# Substitutions in an antibody Fv against a helix-turn-helix domain protein

The target was a helix-turn-helix domain protein: MRSDAFIHDLIDWIDNNIEGRLDLDTVSERAGYSKWHLQRMFKEHTGYPLGEYIRSQKLKKSADRLTTSNEPILNVAISLGFDSQQSFNRSFKRQFGKAPGAWRRSVVQQHSKSLQS

The starting Fv, numbered sequentially along each chain, was: VH: EVQLVESGGGLVQPGGSLRLSCAASGFPFRVFSMNWVRQAPGKGLEWVGEIKADMYSYTTHYAESVKGRFTISRDDSKNSLYLQMNSLKTEDTAVYYCARTDVFVDDYGLYSNSIGPWGQGTTVTVSS VL: DIVMTQTPLSLSVTPGQPASISCKSSQSLVGSNGKNLLNWVLQKPGQSPQRLIYEASKRDSGVPDRFSGSGSGTDFTLKISRVEAEDVGVYYCMQTLDLVTFGQGTKLEIK

Co-folded model of the target and the binder:
Amino acid sequence: MRSDAFIHDLIDWIDNNIEGRLDLDTVSERAGYSKWHLQRMFKEHTGYPLGEYIRSQKLKKSADRLTTSNEPILNVAISLGFDSQQSFNRSFKRQFGKAPGAWRRSVVQQHSKSLQS
Amino acid sequence: EVQLVESGGGLVQPGGSLRLSCAASGFPFRVFSMNWVRQAPGKGLEWVGEIKADMYSYTTHYAESVKGRFTISRDDSKNSLYLQMNSLKTEDTAVYYCARTDVFVDDYGLYSNSIGPWGQGTTVTVSS
Amino acid sequence: DIVMTQTPLSLSVTPGQPASISCKSSQSLVGSNGKNLLNWVLQKPGQSPQRLIYEASKRDSGVPDRFSGSGSGTDFTLKISRVEAEDVGVYYCMQTLDLVTFGQGTKLEIK
């Protein structure tokens, strides 16, 4: 398998298995490479460290859940493997430009004309 | 081996519409944010807009000159980027390039973004 | 919008001589992580643009070391230590801090 095709398949697998506490150990065992080789290969093809990619996908999943449910923010963070709500909030804001609560509210603003500016 | 190939350019009258496509290959398209950049004849480069990657929920941003008239979309299953151009003006006459957003991560995990690689362009002429 | 101003707009250089292009931004290009989000792009005649420099001073893969970028904040410079015939084209500075804007371009010609 060519390395670009392998990385494409790995991305698909990660995205389909992001539920729960997916981590670097699980990914490297599934792929059959050492963590170090896998991380280098992944960064070379995507520009992202593999661990950062996994975290980014968890954050994307959390963003979807925050706008489609009323789940407490802490519960969303824990279910995706974040150690604390504070760590989750910091990472979420870095990725989306807003804290999780503000993100949830922004869906309401997109549905409401002239609500505020 | 990264390839970006634009298509869909042509001649169109003011007020008309046109849809451009960009076919991507040689990289995991879904992971990368993508851009449209244009160049009017004899003029410099002008950024048109961006659509973020899947991990950023495909959010879009536009230059003020095209906001409300142009819409960027993507189909990751087809490795394709699109530009829908409506209410075209003669000022929209240009070569249109698609371009990938590259991410550079240093040893400390700090990020920077840049634009490239670029496609070969497709020409749009808006004239009566 | 961040305005990018290049000088000179045109430059004619004898082969083997140095060239220098200035780019000034209307506001600081230092991101929250301390990096200068200033890039240099070359468009050779009849070709698509290509990136030369990112983060103000880092050469892209395959770019010869006669190209160097410097500067920080609002003032940036691209230098070519010895201009070669293949260097002809239009050079753009480009900021990626807040959306994307380009300088006007500097056309480099060989005397």

Structures and binding effects alike were evaluated by computation rather than measured.

## Round 1: VH D54T

With VH D54T applied, predicted binding to the target was greatly reduced. In the starting design, this CDR-H2 aspartate formed a salt bridge with target K60, despite lying near the like charge of target D15. The variant could not be placed reliably on the target, perhaps because the branched threonine could not engage K60 in the same way. The starting design remained the template, the best design so far and the basis for the next variant.

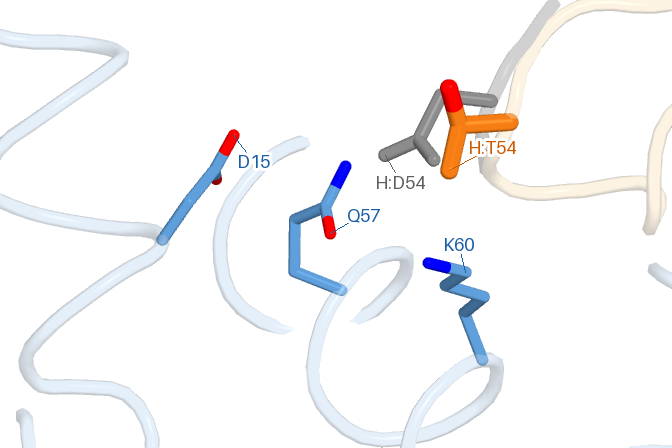
VH D54T is overlaid on the template pose, with the old side chain in gray, the new one in orange, and target D15, Q57 and K60 in blue. Dashes in these pictures mark polar contacts in a single prediction; the text goes by what most predictions agree on, which may be fewer bonds.

## Round 2: VH V105T

Applied to this binder, VH V105T was predicted to be beneficial for binding. The CDR-H3 valine had rested against target P49 and made a backbone hydrogen bond to target K43. Threonine kept both contacts and added a hydrogen bond to the backbone of target G47. It has nearly the shape of valine, so its hydroxyl probably satisfied a polar group in this target loop without disturbing the fit. The variant became the template.

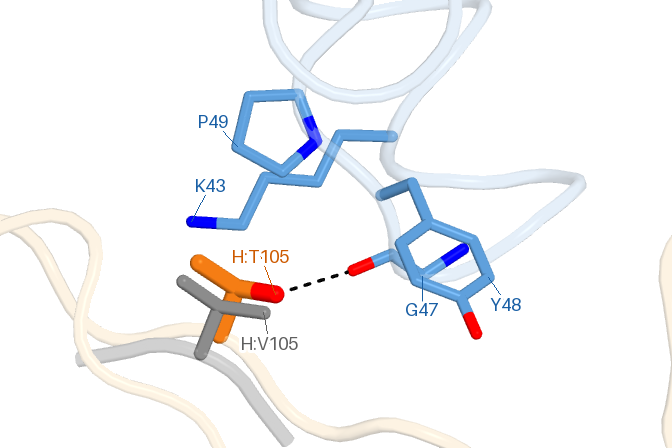
VH V105T is shown beside target K43, G47, Y48 and P49.

## Round 3: VH F32S

With VH F32S, the binder was expected to bind far less tightly. The CDR-H1 phenylalanine had lain against target T46, and the serine variant gave no dependable binding arrangement. A small polar side chain probably could not replace the broad surface of the ring. The template was kept.

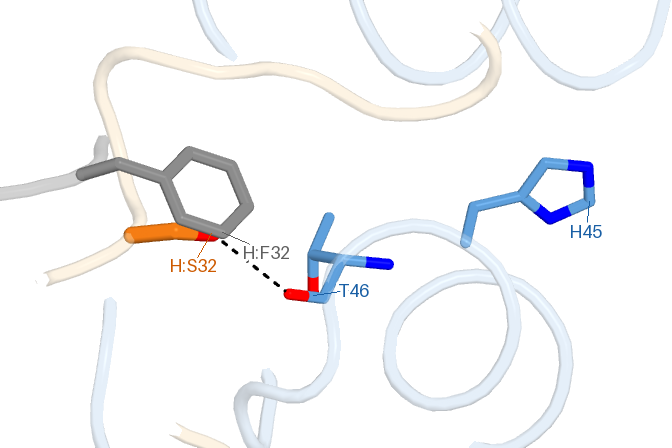
VH F32S is shown near target H45 and T46.

## Round 4: VH P28L and VH F32Q

The form carrying VH P28L and VH F32Q was predicted to grip the target less tightly. In CDR-H1, VH P28 had touched target H8 and I11, whereas leucine met target T46 through packing and a hydrogen bond between backbones. Glutamine replaced the ring's contact on T46 with hydrogen bonds to the backbone of target T46 and G47.

The binder shifted, bringing VH V103 to target K43 and P49, and VH Y111 to target E52. However, VH R30 lost its salt bridge to target D12, and VH V31 left target I11 and T46. These losses apparently outweighed the new contacts, and neither substitution was retained.

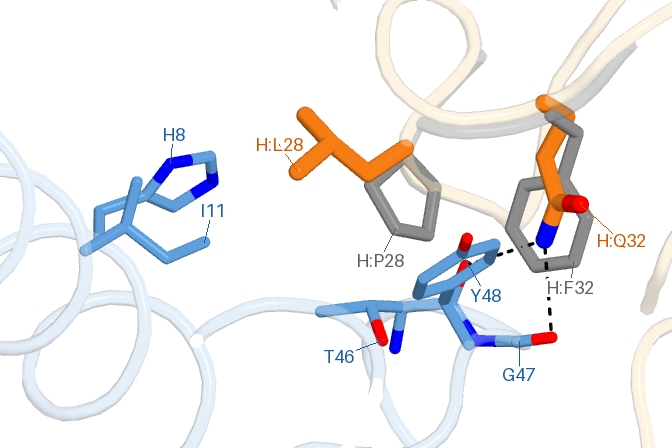
VH P28L and F32Q are shown with target H8, I11, T46, G47 and Y48, the old binder overlaid on the new pose.

## Round 5: VH R30N and VH T105N

As a result of VH R30N and VH T105N, predicted affinity decreased sharply. VH R30 in CDR-H1 had formed salt bridges with target D12 and D15, which a short, neutral asparagine cannot make. VH T105 had fitted against target K43, G47 and P49. No credible complex emerged, and either change could have been responsible. The template stood.

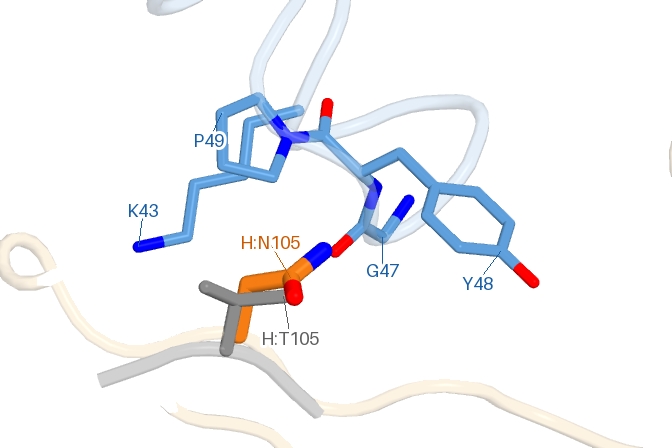
VH T105N is overlaid on the template pose beside target K43, G47, Y48 and P49.

## Round 6: VH V103Y and VH Y111L

Modeled next were VH V103Y and VH Y111L, which together appeared to impair binding severely. In CDR-H3, VH V103 had packed against target Y48, while VH Y111 only grazed it. A bulky tyrosine in place of valine may have crowded this spot, but the variant's placement was too uncertain to tell. Both substitutions were set aside.

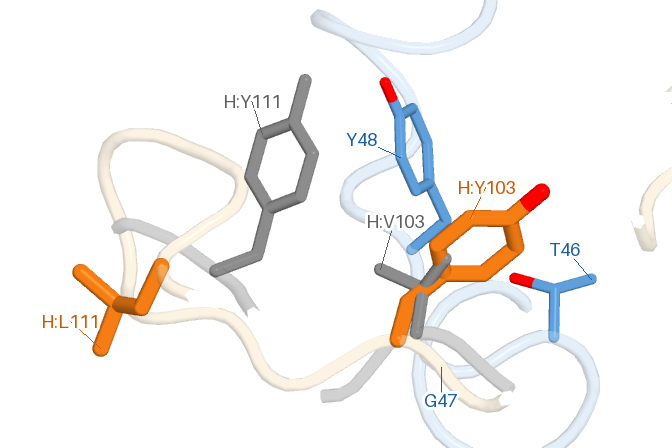
VH V103Y and Y111L are shown with target T46, G47 and Y48.

## Round 7: VH P28G and VH S57V

With VH P28G and VH S57V applied, computed binding was much weaker. The proline had contacted target H8 and I11, and the CDR-H2 serine had touched target W103. Glycine removes both the surface and the rigidity of proline, which may have loosened CDR-H1. No reliable structure was obtained, and the valine's share was unknown. The template was unchanged.

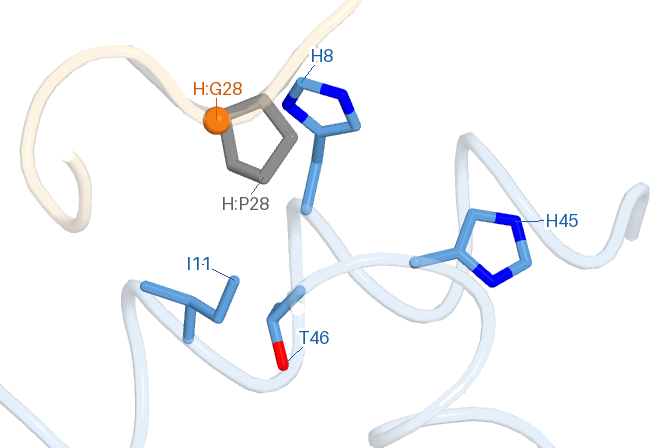
VH P28G is overlaid on the template pose near target H8, I11, H45 and T46.

## Round 8: VH P28T and VL L37Y

Applied together, VH P28T and VL L37Y were predicted to be highly detrimental to binding. Threonine replaced the proline ring that had met target H8 and I11, while VL L37 in CDR-L1 had made no consistent target contact. The variant had no well-defined position on the target. Loss of the proline was a plausible cause, although an indirect effect of the larger VL tyrosine remained possible. Neither was kept.

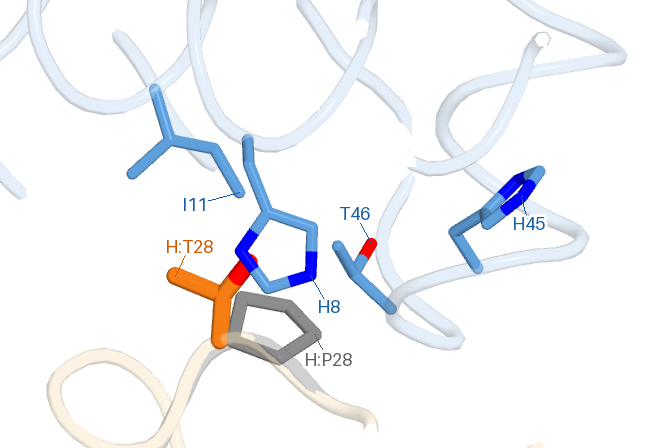
VH P28T is superimposed on the template pose with target H8, I11, H45 and T46.

## Round 9: VH F27M and VH Y56V

With VH F27M and VH Y56V, the binder was expected to bind much less tightly. VH F27 in CDR-H1 had only brushed target H8, but VH Y56 in CDR-H2 had hydrogen-bonded to target Y48 and leaned on target Q95. Valine lacks the reach and the hydroxyl for that role, which may explain why no convincing complex formed, though the methionine could also have altered its loop. The template was retained.

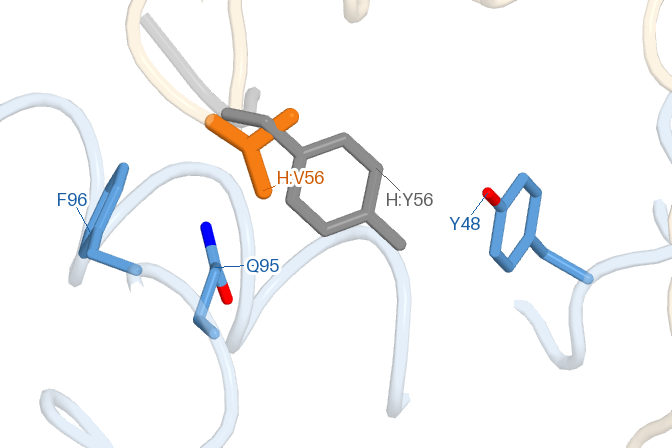
VH Y56V is overlaid on the template pose beside target Y48, Q95 and F96.

## Round 10: VH D54E

The VH D54E form was predicted to grip the target far less tightly. Glutamate preserved the charge that had paired with target K60, yet the variant could not be positioned with confidence. Its extra methylene may have carried the carboxylate away from K60 or toward target D15. Charge alone seemed insufficient here, and the template kept its aspartate.

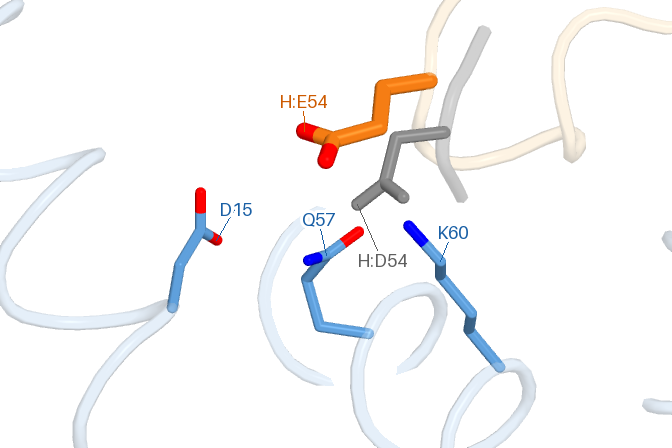
VH D54E is shown with target D15, Q57 and K60.

## Round 11: VH S57K and VH Y111M

As a result of VH S57K and VH Y111M, predicted affinity increased. Where serine had reached only target W103, lysine lay along target K60, F96 and W103 and formed a salt bridge with target D64. The flexible methionine turned a glancing contact with target Y48 into packing against both Y48 and E52. Elsewhere, VH V103 gained contact with target G47, and VH T59 lost contact with target W103. Both new side chains seemed to cover more of the target, so neither could be credited alone. The pair entered the template.

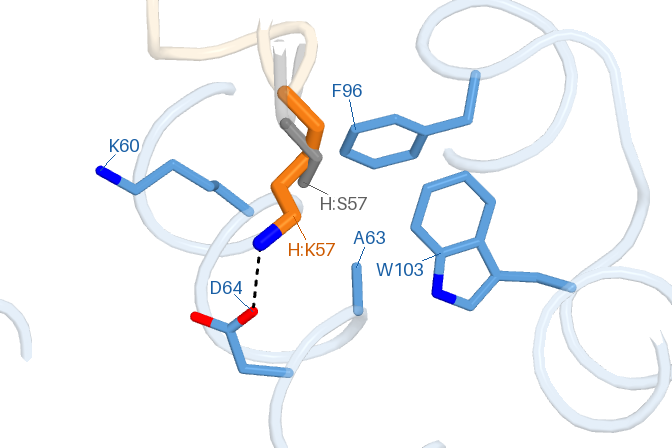
VH S57K is shown among target K60, A63, D64, F96 and W103.

## Round 12: VH Y56L and VH D106Y

The modeled changes were VH Y56L and VH D106Y, and they appeared to weaken binding greatly. Leucine still touched target Q95 but lost the tyrosine's hydrogen bond to target Y48. In CDR-H3, VH D106 had skimmed target K43, and its replacement found no stable partner. Packing of VH V103 on target G47 and of VH T105 on target K43 also disappeared. The missing hydrogen bond and a looser CDR-H3 may both have contributed. The template stayed as it was.

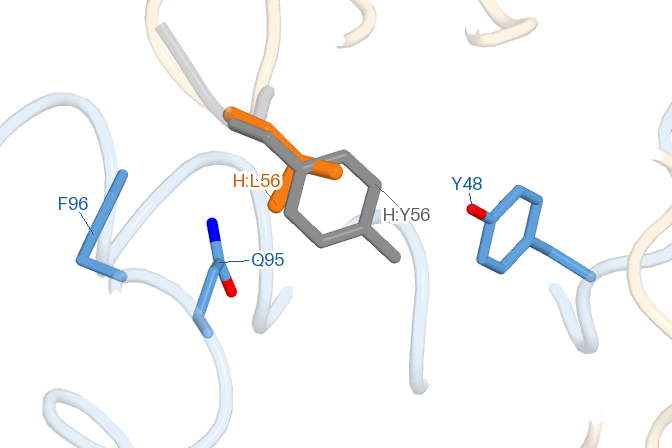
VH Y56L is shown near target Y48, Q95 and F96.

## Round 13: VH R30N and VH D54F

With VH R30N and VH D54F applied, predicted binding fell steeply. The pair removed the charges behind the salt bridges from VH R30 to target D12 and D15 and from VH D54 to target K60. It also put a large nonpolar ring at a charged site. Any of these changes could account for the lack of a trustworthy complex, and the variant was dropped.

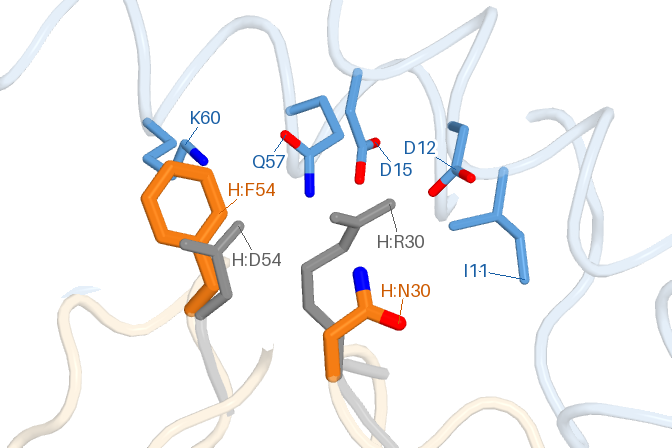
VH R30N and D54F are overlaid on the template pose with target I11, D12, D15, Q57 and K60.

## Round 14: VH R30K and VH K57L

Applied to the template, VH R30K and VH K57L were predicted to benefit binding. VH K30 kept the salt bridge to target D15 but not the one to D12. VH L57 kept the packing against target K60, F96 and W103 but gave up the bridge to D64. The contacts alone therefore did not explain the gain. Leucine may have suited the aromatic patch better than a positive charge next to target K60, although neither substitution was tested separately. Both were carried into the template.

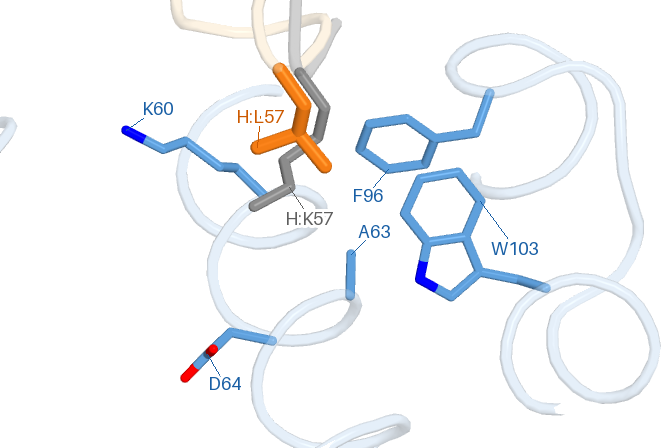
VH K57L is shown among target K60, A63, D64, F96 and W103.

## Round 15: VH V31R and VH D54Y

With VH V31R and VH D54Y, the binder was expected to bind far more weakly. VH V31 in CDR-H1 had nestled among target I11, T46, Y48 and Y53, a largely nonpolar site probably ill suited to a long, charged arginine. Tyrosine meanwhile replaced the acidic partner of target K60. No clear binding mode emerged, and neither substitution was adopted.

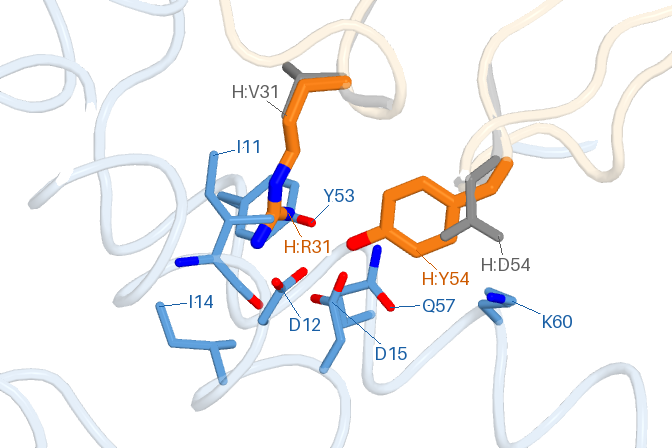
VH V31R and D54Y are overlaid on the template pose near target I11, D12, I14, D15, Y53, Q57 and K60.

## Round 16: VH D54N and VH T105S

The form with VH D54N and VH T105S was predicted to grip the target about as tightly as the template. Asparagine exchanged the salt bridge to target K60 for a hydrogen bond and removed the like charge near target D15. Serine kept the hydrogen bonds to target K43 and G47 and the contact with P49, but no longer packed against K43. VH P28 gained target H8, VH K30 gained target I11 and D12, and VH V31 lost target Y48. Gains and losses seemed to balance, and the template was not replaced.

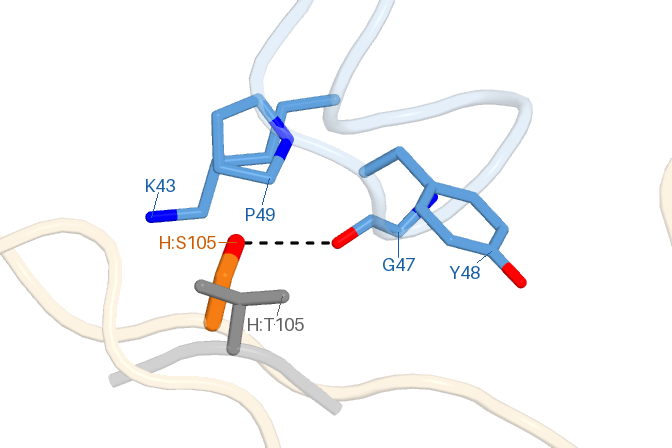
VH T105S is shown beside target K43, G47, Y48 and P49.

## Round 17: VH D54E and VH L57S

As a result of VH D54E and VH L57S, computed affinity dropped sharply. Glutamate lost the salt bridge to target K60 while staying near target D15, in line with the explanation suggested in round 10. Serine touched target W103 but no longer reached K60 or F96. A new contact between VH K30 and target I11 evidently did not compensate, and the template was kept.

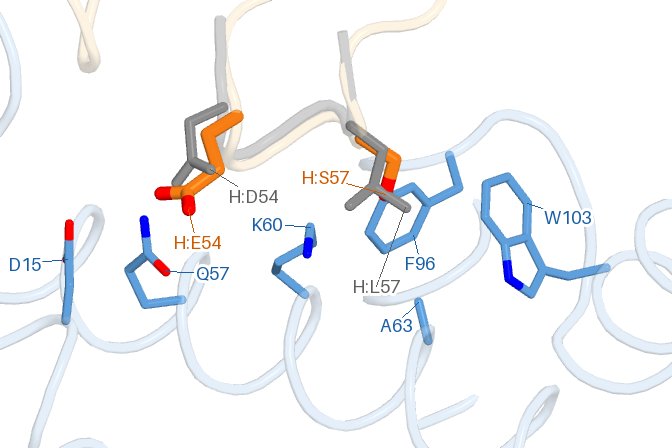
VH D54E and L57S are shown with target D15, Q57, K60, A63, F96 and W103.

## The design with VH R30K, S57L, V105T and Y111M

The best design overall was the template from round 14. It had a confidently modeled interface and was predicted to bind far better than the starting Fv.

Its sequence was: VH: EVQLVESGGGLVQPGGSLRLSCAASGFPFKVFSMNWVRQAPGKGLEWVGEIKADMYLYTTHYAESVKGRFTISRDDSKNSLYLQMNSLKTEDTAVYYCARTDVFTDDYGLMSNSIGPWGQGTTVTVSS VL: DIVMTQTPLSLSVTPGQPASISCKSSQSLVGSNGKNLLNWVLQKPGQSPQRLIYEASKRDSGVPDRFSGSGSGTDFTLKISRVEAEDVGVYYCMQTLDLVTFGQGTKLEIK

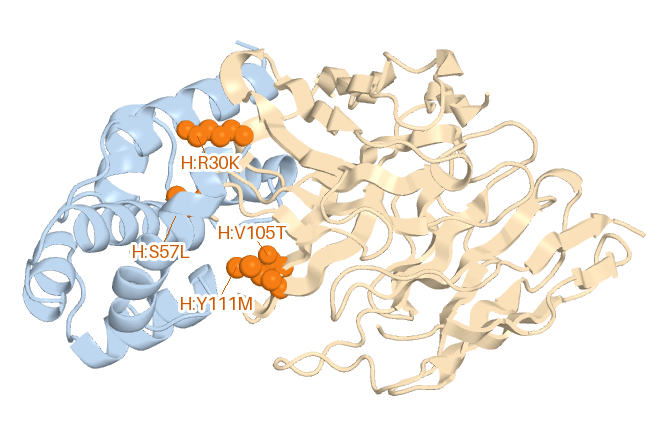
The whole complex is shown with the target in pale blue, the binder in pale orange and the side chains that differ from the start as orange spheres.

## What the predictions favored

The predictions favored an interface carried by the three VH loops. At its center, compact or flexible nonpolar side chains at VH V31, M55, V103 and M111 surrounded target Y48, to which VH Y56 made a hydrogen bond. VH P28 and F32 covered target I11 and T46, and leucine at VH 57 filled the patch formed by target K60, F96 and W103.

The favored polar contacts were a positive residue at VH 30 facing target D15 and a small hydroxyl-bearing residue at VH 105 for the backbone of target G47. Threonine there was the only gain isolated by a single substitution. At VH 54, shape seemed to matter more than charge, since aspartate engaged target K60 and asparagine was tolerated alongside VH T105S.

The clearest changes to avoid were threonine or glutamate at VH 54 and serine at VH 32. On the weaker evidence of paired substitutions, the predictions also disfavored replacing VH P28 or Y56, placing asparagine at VH 30 or 105, and introducing bulky side chains at VH 31, 54 or 103.